Designing a minibinder against fibroblast growth factor 1

The target is fibroblast growth factor 1 from Tenebrionidae.

Target sequence: MHGNAEWHGNQMQLYSETRYNLTIRGNGEVLGTQDSADSDSKLELTSAGDVSIVRIRGLESQLYLCFDPEGNLYGEADPDAEATVFEEHFQGSYTGFRSKAYPDWYVGIKKSGLAKNGKRTRWGQKAVKFLPRKRNFCS

Starting binder: MEEIKRQLEKFERGAMKLQLPPEDALIHLMRMYRQMTKNLSPEDTEELKREIMKVYEKLKRARQ

Modelled complex:
């Protein structure tokens, strides 16, 4: 029991309130998918400094979630690119990821399943609220 | 500690409403724990561990 209280959960799916798993394809496309077995939706959150500061990497694609200057999400091969760093914060049962490089932008998946442009995001939208899911790793 | 306990209460309510599986809820709780302990004393950290386990056990019971 005590060993299970230690932090172990850095691999997960991120399931949006719009009902998609955040997905990073090998070609760099970022979108939402609903197939819970989709390997491109299996992610690793790694520390990028302070405990709340993370990078988000697709386990299969090995690409890092990133914003371009126009606000589009894409998968970036260079982990040291500045816009691969996000602040993880919590509200209720949800978690959100705010870009450090572009502090007004949040990671989001629209109801359509397309990535939401960061310029159109705000904390409080369904699109930017995620539930960490481990059920497909352990069940 | 007061603000932390409020955040845990909000998490518990949301997790109950959404009927989160205990294994998913535990991931979220452990990530909250790491952030919450950043500036806590060892004594407050042990209290936080106890509070988190109380929430987790409540969520487990609710799913039985």
């Amino acid at each position: 029991m005590h060993g299970n209280a230690e932090w172990h959960g850095n691999q997960m799916q991120l399931y949006s309130e719009t009902r998609y798993n955040l997905t990073i394809r090998g070609n760099g496309e970022v979108l939402g998918t609903q197939d819970s077995a989709d390997s491109d939706s299996k992610l690793e959150l790694t520390s990028a400094g302070d405990v709340s500061i993370v990078r988000i990497r697709g386990l299969e694609s090995q690409l890092y979630l990133c914003f371009d200057p126009e606000g589009n999400l894409y998968g970036e091969a260079d982990p040291d690119a500045e816009a691969t760093v996000f602040e993880e914060h919590f509200q209720g049962s949800y978690t959100g990821f705010r870009s450090k490089a572009y502090p007004d932008w949040y990671v989001g998946i629209k109801k359509s399943g397309l990535a939401k442009n960061g310029k159109r995001t705000r904390w409080g939208q369904k699109a930017v609220k995620f539930l960490p899911r481990k059920r497909n790793f352990c069940s | 500690m007061e603000e932390i306990k409020r955040q845990l209460e909000k998490f518990e309510r949301g997790a109950m409403k959404l009927q989160l599986p205990p294994e998913d809820a535990l991931i979220h709780l452990m990530r909250m724990y790491r952030q919450m302990t950043k500036n806590l004393s060892p004594e407050d950290t042990e209290e936080l561990k106890r509070e988190i386990m109380k929430v987790y056990e409540k969520l487990k019971r609710a799913r039985q």

All structures and outcomes here are computed predictions, not laboratory measurements.

Q: In the binder's first helix, Phe11 rests on target Gly92 and Ser93. In its second, His28 lies against target Phe90, Ser93 to Thr95, and Pro132, while Arg31 salt-bridges target Glu88. What follows from Phe11 to Met, His28 to Tyr and Arg31 to His?

A: Binding is predicted to weaken greatly, with no reliable placement on the target. Histidine, short and mostly neutral, probably cannot replace the salt bridge, though any of these edits could be responsible.

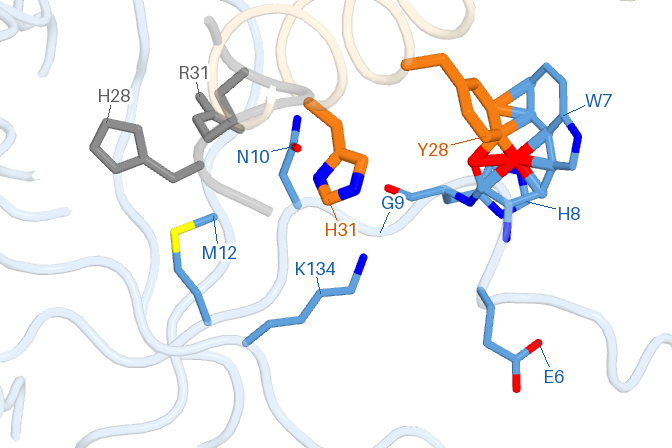
Binder Arg31 to His and His28 to Tyr, with old side chains gray, new ones orange, and target residues, including Trp7, Gly9 and Met12, blue. Throughout, dashed lines are the polar contacts of just the one model drawn; the text goes by what most predictions agree on, which may be fewer bonds.

Q: Along the binder's second helix, Ile27 touches target Met12, Pro132 and Lys134, while Met32 and Gln35 meet target Phe90. How do Ile27 to Leu, Met32 to His and Gln35 to Asn fare?

A: This variant is predicted to bind far more weakly, and its position is uncertain. Asparagine may be too short to keep glutamine's hydrogen bond to the target's Glu88 backbone.

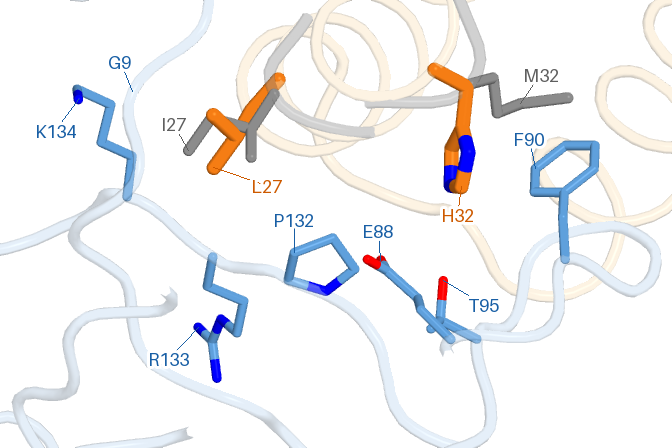
Binder Ile27 to Leu and Met32 to His, with target Phe90, Pro132 and Lys134.

Q: Binder Asp24, early in the second helix, salt-bridges target Arg135 and hydrogen-bonds to the backbone there and at Lys134. What happens with Asp24 to Asn plus Met32 to Arg, beside target Phe90?

A: The pair is predicted to weaken binding sharply, leaving no dependable complex. Losing a negative charge and adding a positive one may suit this basic stretch of the target poorly.

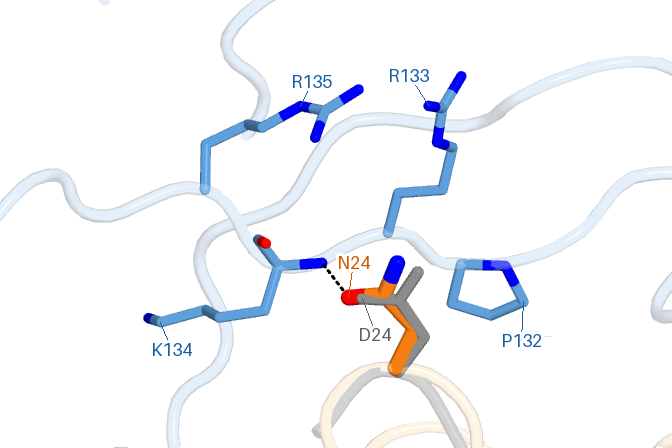
Binder Asp24 to Asn, with target Arg133, Lys134 and Arg135.

Q: Binder Lys10 grazes target Gly92 and Ser93, and Leu26 has no lasting contact. Besides its salt bridge, binder Arg31 hydrogen-bonds to the target's Gly9 backbone. What about Lys10 to Gln, Leu26 to Val and Arg31 to Lys?

A: Much weaker binding is predicted, without a settled arrangement. Lysine keeps the charge, so arginine's reach and branched hydrogen-bonding tip may matter, but this step does not isolate them.

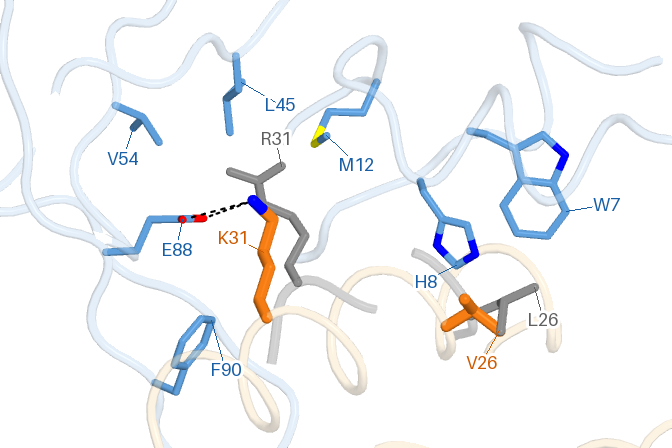
Binder Arg31 to Lys and Leu26 to Val, with target Trp7, Met12 and Glu88.

Q: Binder Lys38, late in the second helix, pairs with target Asp50, as Arg31 does with target Glu88. What does Arg31 to Lys do alongside Lys38 to Phe?

A: These edits are predicted to weaken binding greatly, and no contacts can be trusted. Phenylalanine cannot form a salt bridge, so both charge pairs may suffer.

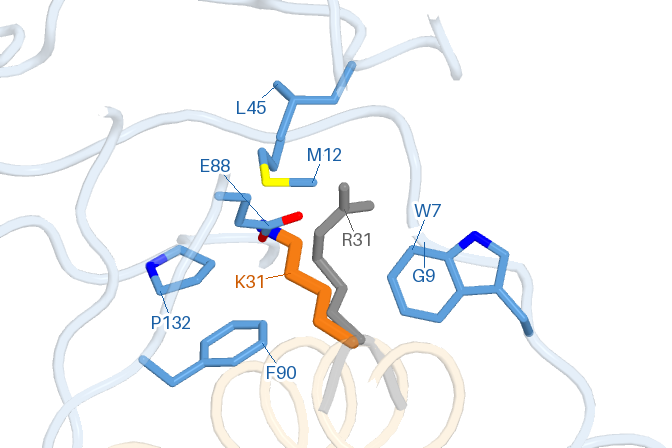
Binder Arg31 to Lys, laid onto the earlier design's pose, with target Met12, Glu88 and Phe90.

Q: Leu20, in the binder's loop, leans on target Leu131; Ile27 and Met32 meet target Pro132 and Phe90, respectively. What comes of Leu20 to Glu, Ile27 to Phe and Met32 to Tyr?

A: The design is predicted to bind much more weakly, with no clear docking. A charge against leucine is a plausible cost, although the new rings cannot be judged separately.

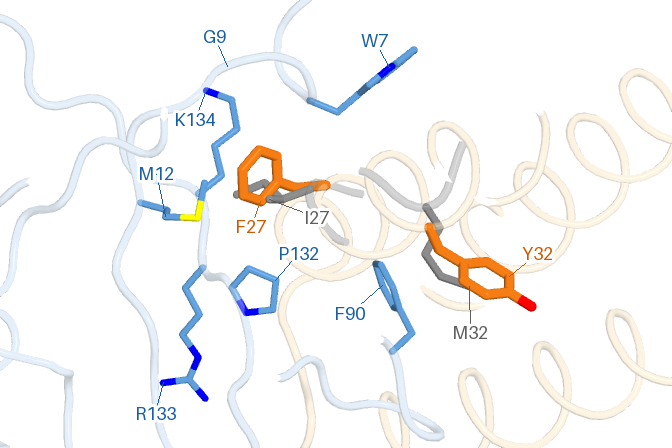
Binder Ile27 to Phe and Met32 to Tyr, with target Met12, Phe90 and Pro132.

Q: Binder Phe11 rests on target Ser93, which binder Gly14 only brushes, and Asp24 holds target Arg135. How does the design take Phe11 to Asn, Gly14 to Gln and Asp24 to Tyr?

A: Binding is predicted to weaken severely, and the placement is unresolved. Giving up both an aromatic contact and a charge pair could explain it.

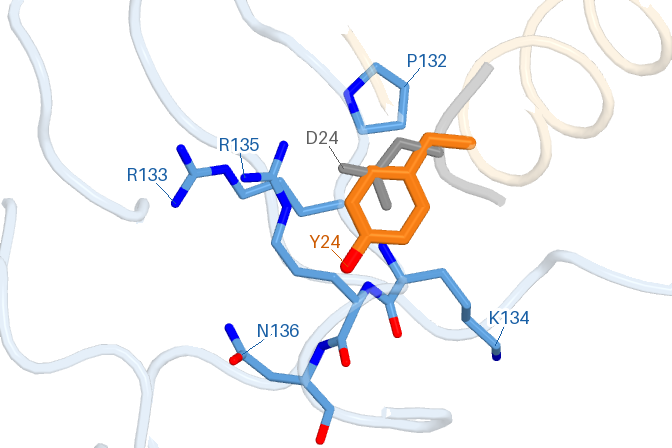
Binder Asp24 to Tyr, overlaid on the earlier design's pose, with target Arg133, Lys134 and Arg135.

Q: Binder Lys10 skims target Gly92, Asp24 pairs with target Arg135, and Gln35 touches target Ser52, Glu88 and Phe90. What results from Lys10 to Tyr, Asp24 to Ser and Gln35 to Ile?

A: The prediction is far weaker binding, with no convincing fit. Serine lacks the charge and isoleucine's side chain cannot hydrogen-bond, so polar anchors are probably lost.

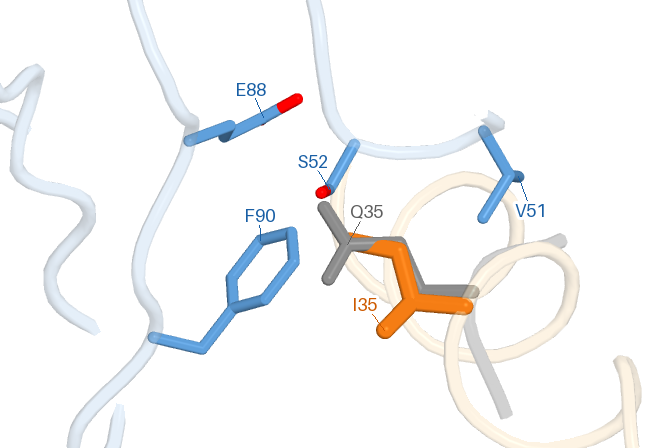
Binder Gln35 to Ile, with target Ser52, Glu88 and Phe90.

Q: Binder Arg34 just reaches target Val51, and Lys38 salt-bridges target Asp50. What is the effect of Arg34 to Phe and Lys38 to Arg?

A: They are predicted to weaken binding, so the starting sequence remains the best design so far. Binder Arg38 keeps the bridge and adds packing against target Val51, which Phe34 only grazes. These contacts do not explain the loss.

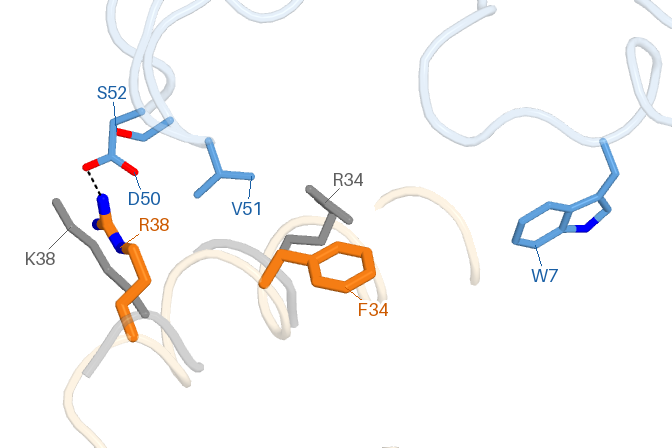
Binder Lys38 to Arg and Arg34 to Phe, with target Asp50 and Val51.

Q: Binder Glu23 lightly touches target Lys134 and Arg135, while Ile27 sits among target Met12, Pro132 and Lys134. Where do Glu23 to Lys and Ile27 to Phe lead?

A: The variant is predicted to bind far more weakly and cannot be placed reliably. The new lysine may be repelled by its basic target neighbours, though the ring's share is unknown.

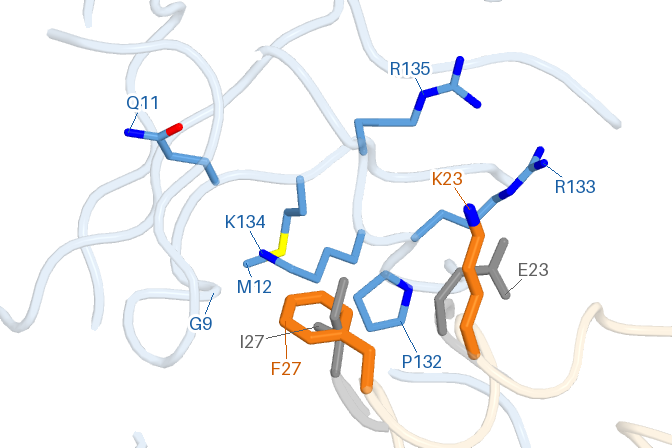
Binder Ile27 to Phe and Glu23 to Lys, with target Met12, Lys134 and Arg135.

Q: Binder Leu20 touches target Leu131, Ile27 and His28 both meet target Pro132, and His28 hydrogen-bonds to the target's Ser93 backbone. What about Leu20 to Met, Ile27 to Phe and His28 to Val?

A: Together they are predicted to strengthen binding, and all are carried forward. Binder Met20 retains target Leu131, while Phe27 keeps isoleucine's partners and adds target Gly9 and Arg133. Val28 touches only target Phe90 and Pro132. Elsewhere, target Arg135 loses its salt bridge to binder Asp24 and its packing with binder Pro21, and binder Arg31 leaves target Leu45.

Since Phe27 also appears in two losing steps, its value seems to depend on its companions. The smaller valine may let the ring settle in.

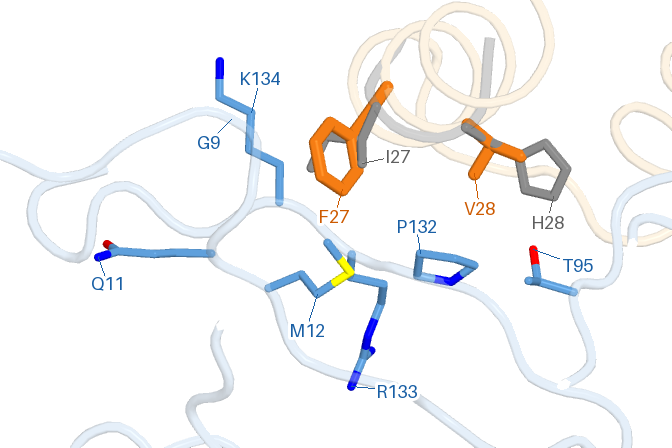
Binder Ile27 to Phe and His28 to Val, with target Gly9, Met12, Pro132 and Arg133.

Q: Binder Phe27 now spans target Gly9, Met12 and Pro132 to Lys134, and Phe11 still covers target Gly92 and Ser93. How do Phe11 to Tyr and Phe27 to Ala compare?

A: They are predicted to weaken binding greatly, leaving the binder's position in doubt. Alanine probably leaves the ring's space empty, though tyrosine's hydroxyl could also interfere.

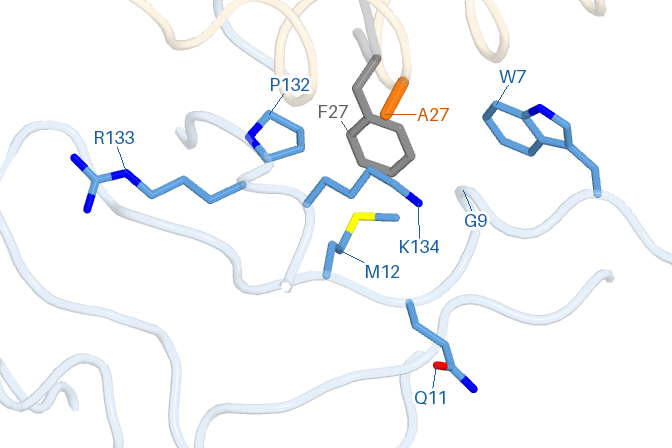
Binder Phe27 to Ala, with target Gly9, Met12 and Pro132.

Q: Binder Lys10 lies at the fringe of target Gly92 and Ser93, and Thr37 makes no consistent target contact. What do Lys10 to Glu and Thr37 to Ala bring?

A: This design is predicted to bind more tightly and becomes the best design so far. Neither edited residue gains a contact, but binder Asp24 regains its bridge to target Arg135. The benefit may be indirect: alanine favors helices, and glutamate makes the binder less positive.

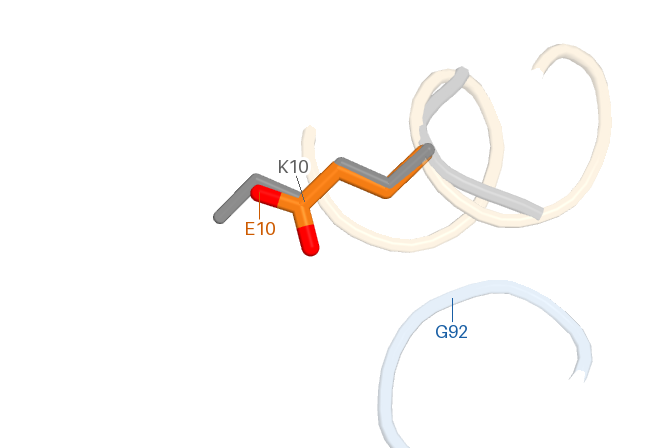
Binder Lys10 to Glu, with target Gly92.

Q: Binder Phe27 fills the patch around target Met12 and Pro132, while Arg34 brushes target His8 and Val51. What follows from Phe27 to Pro and Arg34 to Trp?

A: Binding is predicted to weaken sharply. Pro27 keeps only target Gly9 and Lys134, and Trp34 hardly reaches target Val51. Binder Asp24 and Arg31 pick up other contacts, but the former loses its salt bridge and the latter its packing against target Met12 and Phe90. Proline likely distorts the helix as well as covering less surface.

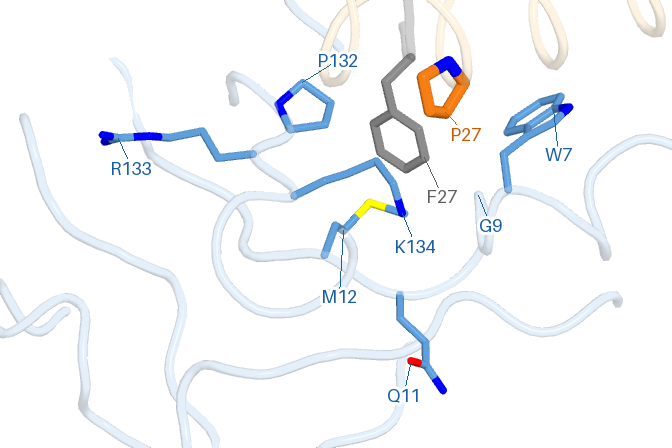
Binder Phe27 to Pro, with target Gly9, Met12 and Lys134.

Q: Binder Met32 lies against target Phe90, and Arg63, in the third helix, has no regular target partner. How do Met32 to Phe and Arg63 to Ala fare?

A: The variant is predicted to bind more weakly. Phe32 still meets target Phe90, but binder Asp24 loses its salt bridge and Arg31 leaves target Met12. The rigid ring may nudge the helix out of place.

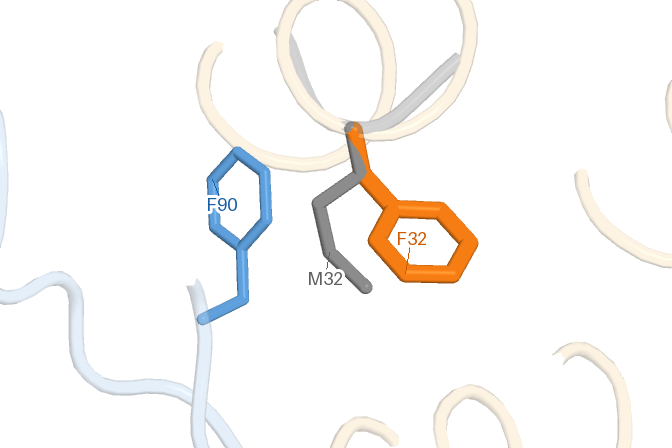
Binder Met32 to Phe, with target Phe90.

Q: Binder Glu23 now has no stable contact, Asp24 bridges to target Arg135, and Gln35 touches target Val51, Ser52 and Phe90 while bonding to the Glu88 backbone. What happens with Glu23 to Leu, Asp24 to Val and Gln35 to Ile?

A: These edits are predicted to weaken binding greatly. Val24 merely grazes target Pro132, and Ile35 keeps target Ser52 and Phe90 without the hydrogen bond. Hydrophobic groups apparently cannot replace these polar links.

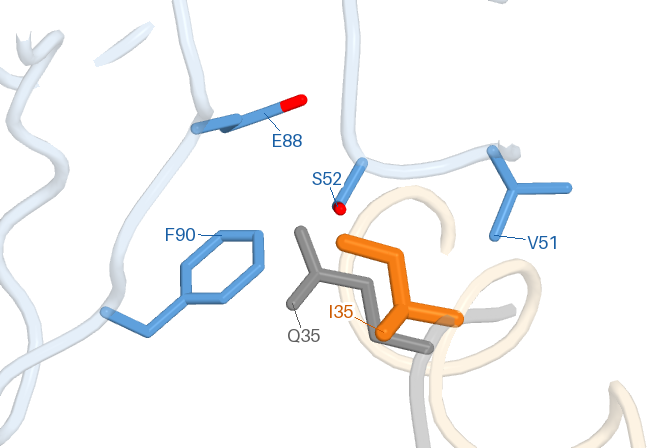
Binder Gln35 to Ile, with target Val51, Ser52, Glu88 and Phe90.

Q: In the binder's first helix, Gly14 skims target Ser93 and Leu18 rests on target Tyr94 and Leu131. Ile52, in the third, has no persistent target contact. What about Gly14 to Asn, Leu18 to Met and Ile52 to Met?

A: Far weaker binding is predicted. Asn14 makes only glancing contacts, Met18 loses target Leu131, and binder Val28 loses target Phe90, although Glu10 now presses on target Gly92. Branched leucine may fit better here, but the other edits could also shift the helices.

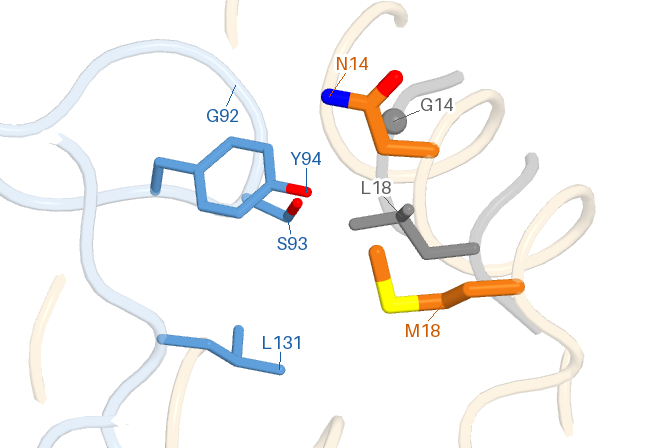
Binder Leu18 to Met and Gly14 to Asn, with target Ser93, Tyr94 and Leu131.

The best design overall carries Lys10 to Glu, Leu20 to Met, Ile27 to Phe, His28 to Val and Thr37 to Ala. It is predicted to bind far more tightly than the start, with a confidently modelled interface.

Final binder: MEEIKRQLEEFERGAMKLQMPPEDALFVLMRMYRQMAKNLSPEDTEELKREIMKVYEKLKRARQ

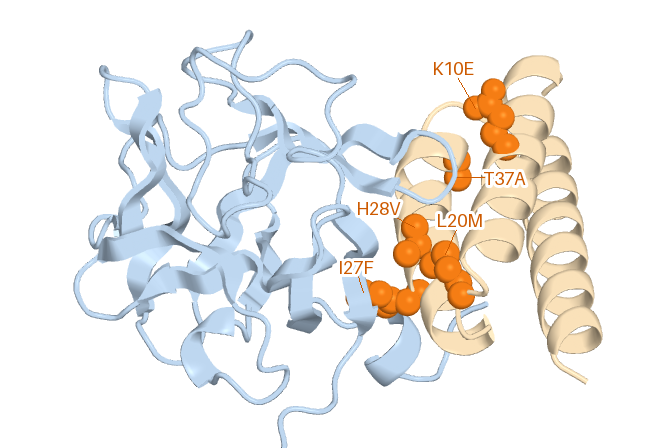
The final complex, with the target pale blue, the binder pale orange and side chains that differ from the start as orange spheres.

The predictions favor a hydrophobic centre on the binder's second helix: an aromatic Phe27 against target Met12 and Pro132, accompanied by a small Val28 and a flexible Met32 on target Phe90. Around it, binder Leu26 meets target Trp7, Leu18 and Met20 cover target Leu131, and Phe11 lies on target Gly92 and Ser93.

They also favor matched polar partners: acidic Asp24 for target Arg135, long, basic Arg31 for target Glu88, Gln35 for that residue's backbone, and Lys38 for target Asp50. Designs fare worse when they remove these links, put alanine or proline at binder position 27, or place an acid at 20 or a base at 23. Because every step combines edits, each of these preferences remains an inference.